# Fitting a minibinder to a DUF1643 protein

The starting design is a 65-residue minibinder with two helices, a long connecting loop and an N-terminal tail. It sits against a DUF1643 domain-containing protein from Gammaproteobacteria.

Target sequence: MKIIKKSAIFSPCNQYRYSLSRVWSLNQKPALIIGLNPSTANETEDDPTIRRSMHYAYRWGFGGLIMVNLFAFKATLPSDLRKANHPIGKDNNKFIIEHQRESGIVLVAWGNDGALHNRDKEVLDFINNPMCLKINKTGQPAHPLYQNKGLSPIQYPS

Starting design: MKYKLAETEEDIEKYIKDLKLFIKAQKEFLKTGYINYPHTNVNSDDYDREEMEDSLKDTEEELSE

Both binder helices meet the target loop carrying Y146. The connecting loop runs past target N37, N112 and H143, while the tail lies beside target M1, H55 and Y58. All structures and binding effects here are computed, and none has been measured.

Each candidate adds mutations to the working design, the best one so far, and is compared with it. Mutations always refer to the binder.

## The connecting loop and helix 1

Q: What does H39M do to the starting design?

A: Computed binding holds about level, so the starting design stays. Histidine rests on target T40 and hydrogen-bonds through its backbone to target S39. Methionine only grazes this area, which suggests that those contacts contribute little.

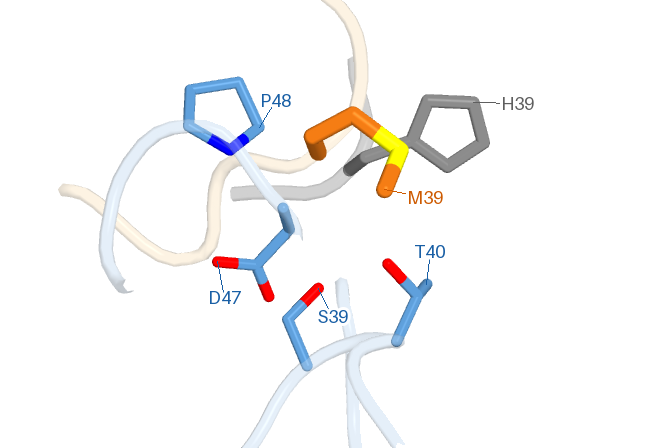
H39M beside target S39, T40, D47 and P48, with the old side chain gray, the new one orange and target residues blue, as in every close-up. Here and below, any dashes link polar atoms that lie close in one sampled model; the discussion ignores those that don't recur across predictions.

Q: What happens with K14L, F22W and E62R together?

A: Computed binding drops sharply, and the candidate has no reliable placement. Binder K14 had hardly touched the target, but F22 lay against target P48, L145 and Y146, and E62 formed a salt bridge with target R52. Tryptophan may crowd its site and arginine may repel R52, though these effects cannot be separated.

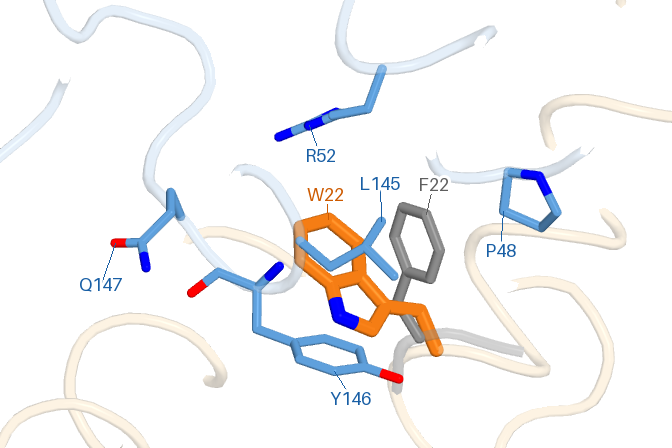
F22W, laid onto the earlier pose, with target P48, R52, L145 and Y146.

Q: How does D46K fare?

A: Computed binding goes far down, leaving the docking uncertain. Aspartate contacts target G111 and hydrogen-bonds to both the backbone and side chain of target N112. Lysine is longer, and its positive tip cannot accept hydrogen bonds, so it probably cannot keep this arrangement.

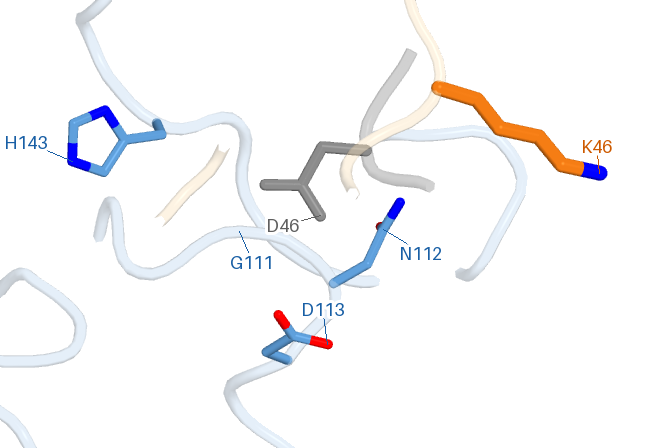
D46K near target G111, N112, D113 and H143.

Q: What follows from Q26V?

A: There is a large fall in computed binding, with no dependable model of the complex. Glutamine lies against target Y146. Valine is shorter, branches next to the backbone and is less suited to helices, so it may lose that contact or disturb helix 1.

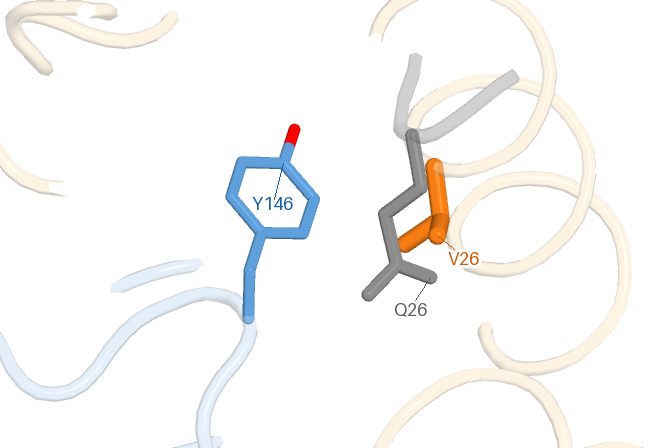
Q26V beside target Y146.

## The tail and its partners along the interface

Q: What is the effect of L5F?

A: Computed binding goes up, and this candidate becomes the working design. Leucine contacts target H55, whereas phenylalanine nestles among target M1, I3, W24, M54 and Y58. Its broad ring seems well matched to this hydrophobic patch. Nearby, binder E7 gains a hydrogen bond to the backbone of target I3.

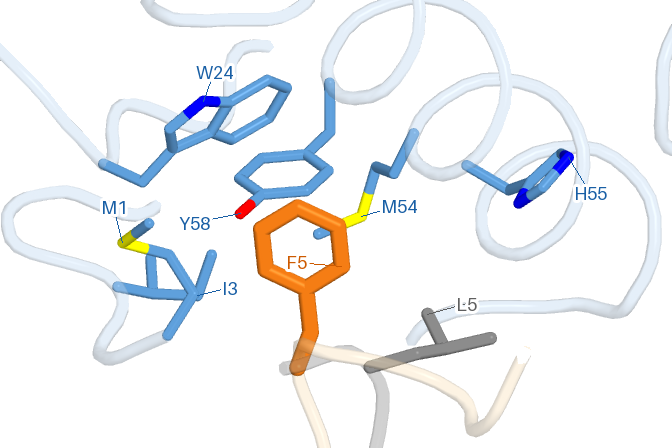
L5F, with the old binder laid onto the new pose, among target M1, I3, W24, M54, H55 and Y58.

Q: In helix 2, what does S55Y do?

A: Computed binding goes down, so serine stays. Serine hydrogen-bonds to the backbone of target Y146 and touches Q147. Tyrosine touches both but hydrogen-bonds to Q147 instead, and binder D58 loses its bond to the backbone of target K149. The ring may keep the helix from sitting close.

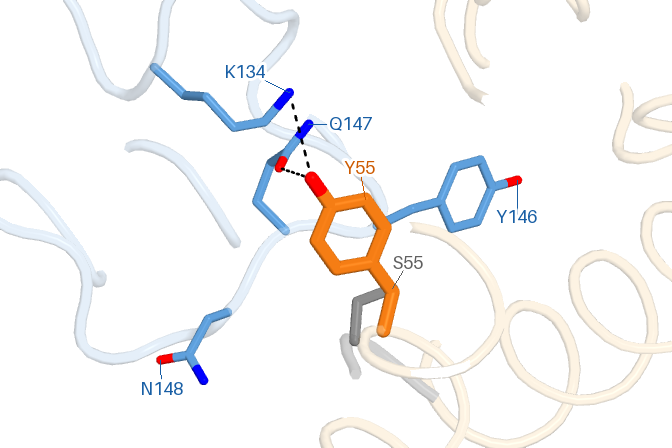
S55Y with target K134, Y146, Q147 and N148.

Q: How do F5H, I35L and E65R fare as a group?

A: They lower computed binding and are set aside. Histidine only brushes target M1 and H55, giving up phenylalanine's hydrophobic contacts. Leucine keeps isoleucine's contact with target Y146, and position 65 goes from grazing target K149 to no lasting contact. F5H is the likeliest cause, but it is not isolated.

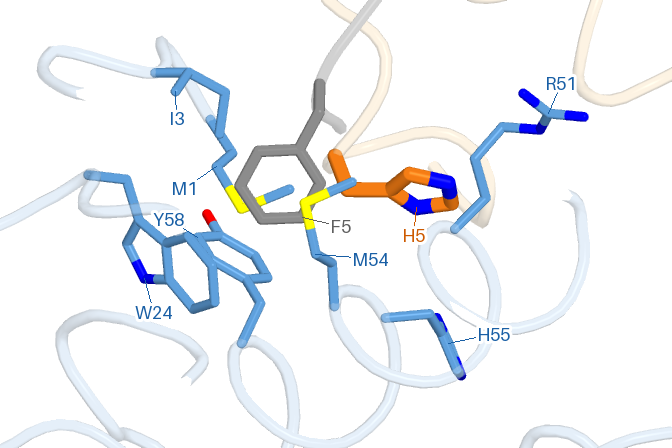
F5H near target M1, I3, W24, M54, H55 and Y58.

Q: And F5L with Y47H and E65D?

A: Computed binding plunges, and no trustworthy docking emerges. The mutations remove the phenylalanine ring, replace a tyrosine that touches target Y146 and hydrogen-bonds to the backbone of L145, and shorten a peripheral acid. The starting design docks with leucine at position 5, so suspicion also falls on Y47H.

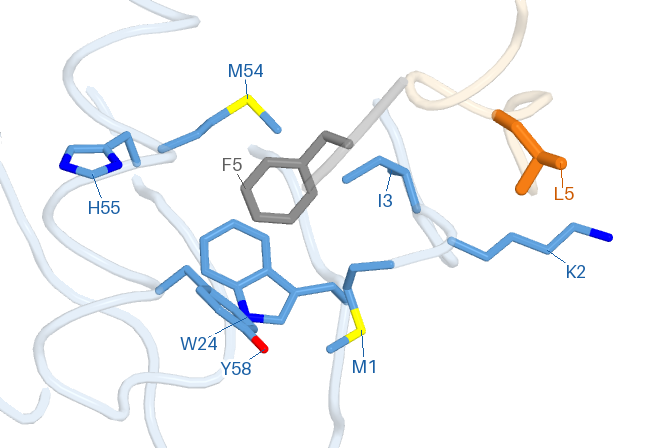
F5L, laid onto the earlier pose, with target M1, I3, W24, M54 and Y58.

## The central loop and the surroundings of target Y146

Q: What does D46H do?

A: Computed binding goes down, and aspartate stays. Histidine keeps a hydrogen bond to the side chain of target N112 but loses the one to its backbone, while binder D45 also loses its bond to N112. Together with D46K, this suggests that the site prefers a compact, negatively charged acceptor.

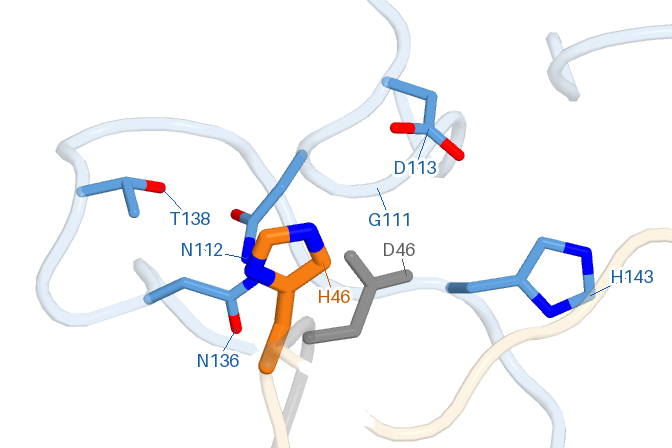
D46H beside target G111, N112, D113 and H143.

Q: What comes of K14G, A25V and H39R together?

A: Computed binding is essentially unchanged, and none is kept from this candidate. Glycine gives up the salt bridge that binder K14 makes with target E45 in the working design. Valine touches target Y146 as alanine does, and arginine preserves the backbone bond to target S39. Opposing effects could be cancelling.

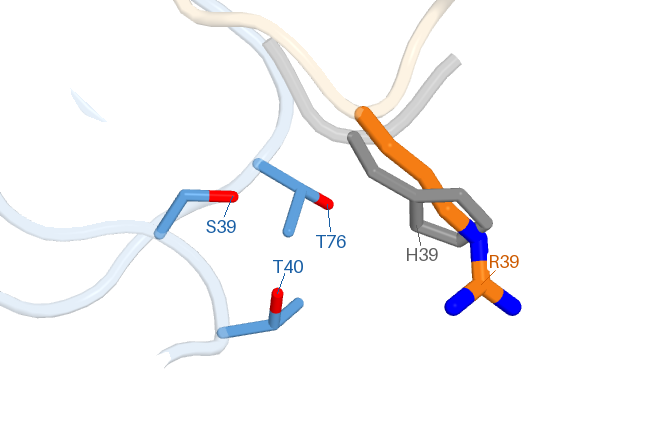
H39R near target S39, T40 and T76.

Q: How does H39Y compare with the working design?

A: Computed binding is lower, so histidine stays. Tyrosine leans on target P48, while the backbone bond to target S39 and the salt bridge from binder K14 both disappear. Methionine also lacked that backbone bond without a clear cost, so the bulkier ring shifting the loop is a more plausible explanation.

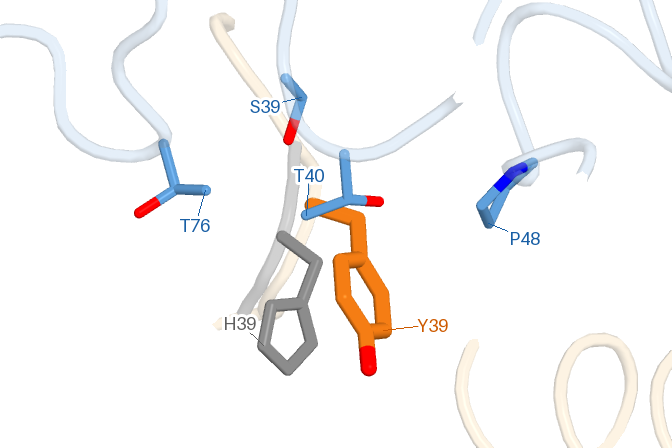
H39Y with target S39, T40, P48 and T76.

Q: What does A25V do alone?

A: Computed binding rises, and valine joins the working design. Both side chains touch target Y146, but valine offers the ring more nonpolar surface, which may explain the gain. Binder I35 loses contact with Y146, and binder N41 gains a bond to the backbone of target A75. In hindsight, K14G, H39R or both probably masked this benefit.

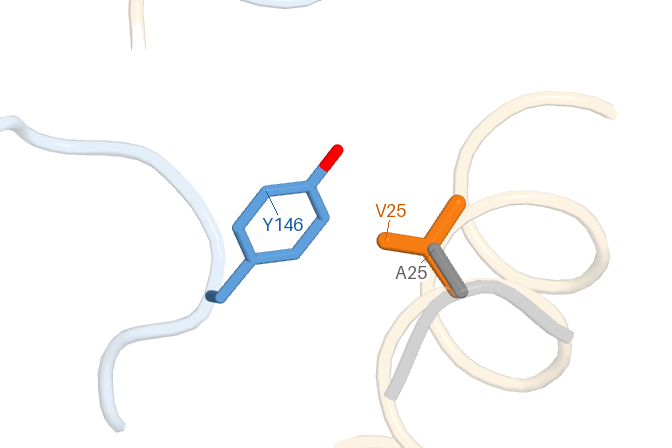
A25V against target Y146.

Q: What is the result of F22D?

A: Computed binding goes down steeply, so phenylalanine stays. Its ring spans target P48, L145 and Y146, whereas aspartate reaches only Y146. A new hydrogen bond there apparently cannot repay the loss of hydrophobic contact and the cost of putting a charge in this spot.

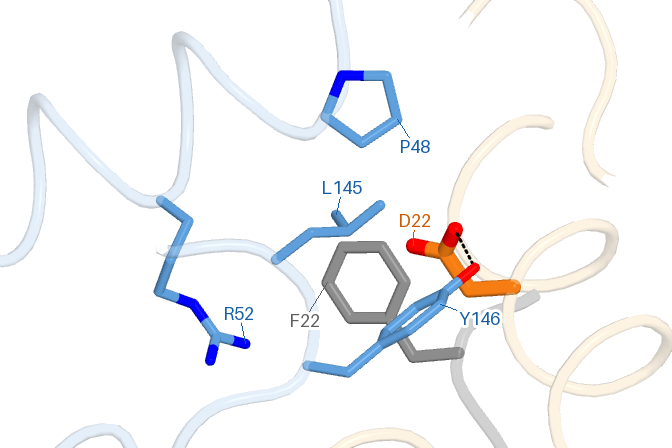
F22D with target P48, R52, L145 and Y146.

Q: How do E7Q, N41D and D54L perform together?

A: Computed binding declines, and the group is dropped. Glutamine keeps the contact with target K2 and adds a bond to the backbone of M1. Position 41 trades hydrogen bonds with target N37 and A75 for one with H143, and leucine loses a marginal contact with target N148. The rearranged loop may be responsible, but no single mutation can be blamed.

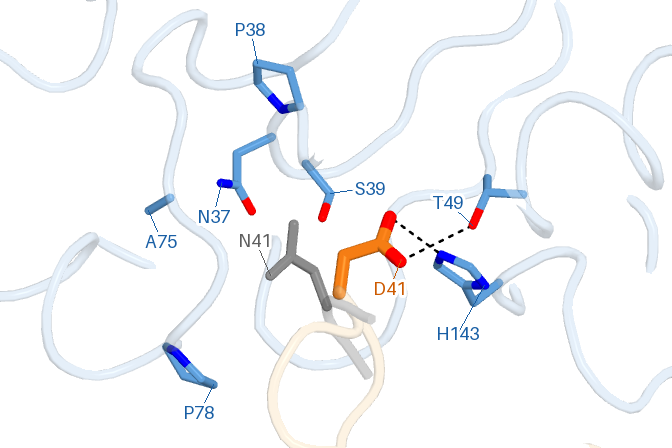
N41D among target N37, S39, A75, P78 and H143.

## Contacts from the tail to helix 2

Q: What happens when K4P, Q26M and S55A are combined?

A: Computed binding goes up, and all three enter the working design. Proline keeps lysine's backbone bond to target M1 and contact with Y58, adds H55, and may stiffen the tail. Methionine lies against target Y146, retaining the reach that valine lacked at position 26. Alanine gives up serine's hydrogen bond but still touches target Q147 and suits a helix. The credit belongs to the group.

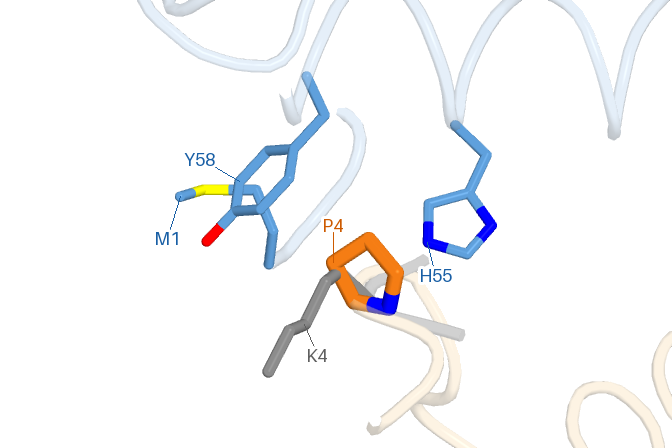
K4P beside target M1, H55 and Y58.

Q: What does N43S change?

A: Computed binding barely moves, and asparagine stays. The shorter serine loses the hydrogen bond to target D113 and hardly reaches it. That bond seems to add little, perhaps because water can replace it.

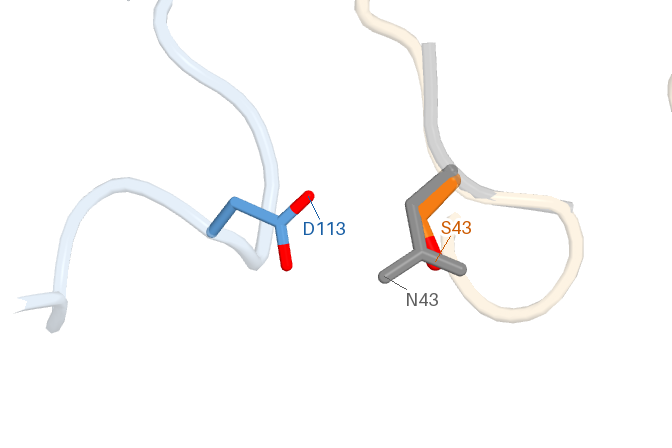
N43S near target D113.

Q: What about E51D?

A: Computed binding stays about the same, so glutamate is retained. Both acids form a salt bridge with target K134, whose flexible side chain can presumably adjust to either length.

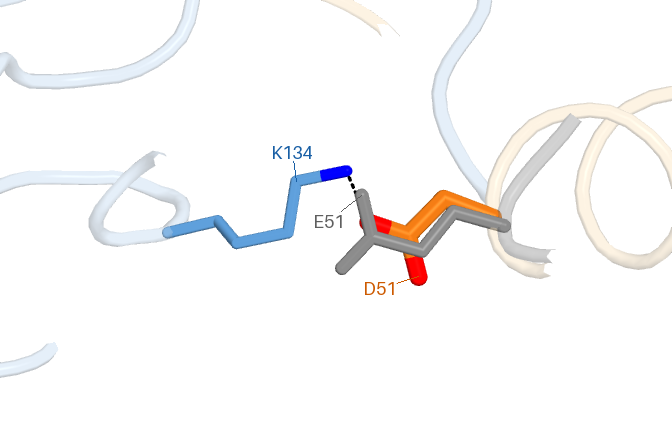
E51D beside target K134.

Q: How does A55T fare?

A: Computed binding falls, and alanine stays. Threonine touches target Y146 as well as Q147, but the added contact brings no benefit. As with tyrosine here, extra bulk may hinder a close fit, and threonine is also a poorer helix former.

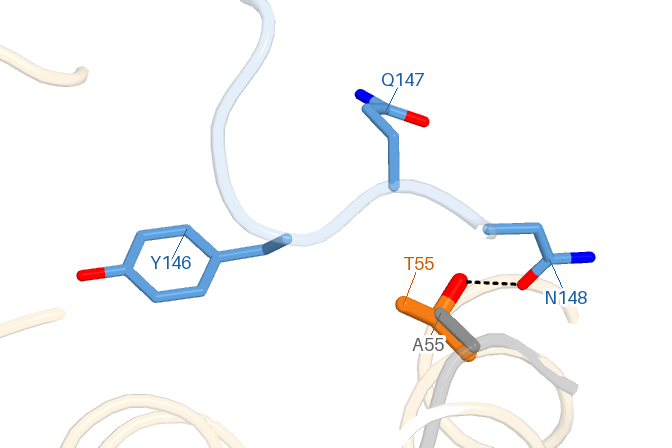
A55T with target Y146, Q147 and N148.

Q: What is the effect of T40G?

A: Computed binding shows no clear change, and threonine stays. Glycine exchanges the contact with target L145 for a backbone hydrogen bond to H143. Binder H39 and D46 each lose a hydrogen bond, so the contacts alone do not explain the even result.

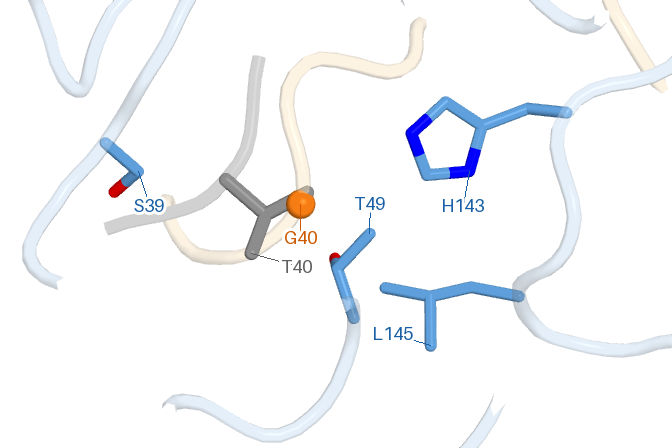
T40G near target S39, T49, H143 and L145.

## What the target wants

The best design overall carries K4P, L5F, A25V, Q26M and S55A. Its computed binding is far above that of the start, and its interface is predicted with confidence.

Final design: MKYPFAETEEDIEKYIKDLKLFIKVMKEFLKTGYINYPHTNVNSDDYDREEMEDALKDTEEELSE

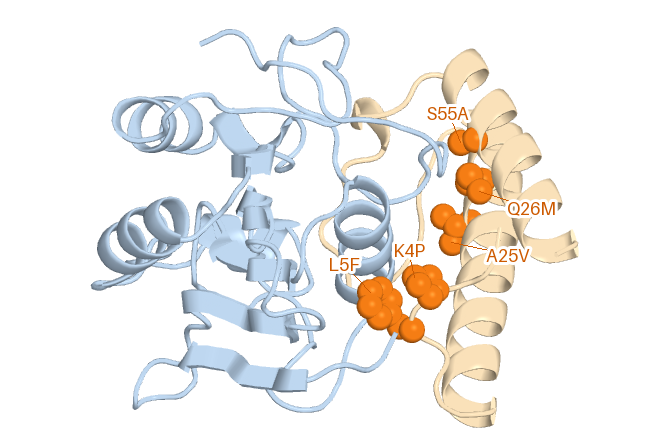
The final complex, with the target pale blue, the binder pale orange and side chains that differ from the start shown as orange spheres.

The predictions favor nonpolar cover around target Y146, supplied by binder F22, V25, M26, I35, Y47 and M52. Position 22 does best with phenylalanine, which also reaches target P48 and L145. Position 25 benefits from valine, while position 26 appears to need a longer side chain such as methionine or glutamine. In the tail, the models favor phenylalanine at position 5, filling the patch around target W24, M54 and Y58, and they accept proline beside it.

Among polar contacts, the clearest predicted preference is for binder D46 bonding to target N112. Salt bridges from binder D18, D48, E51 and E62 to target R51, K137, K134 and R52 persist from start to finish, although their individual worth is not established. Positions 40, 43 and 51 tolerate the smaller residues tried, and position 55 does best with alanine or serine.

The predictions argue against aspartate at position 22, valine at 26, tyrosine at 39, lysine or histidine at 46, and threonine or tyrosine at 55. They favor side chains sized to their site, and give little reward for an extra hydrogen bond that comes at the expense of fit.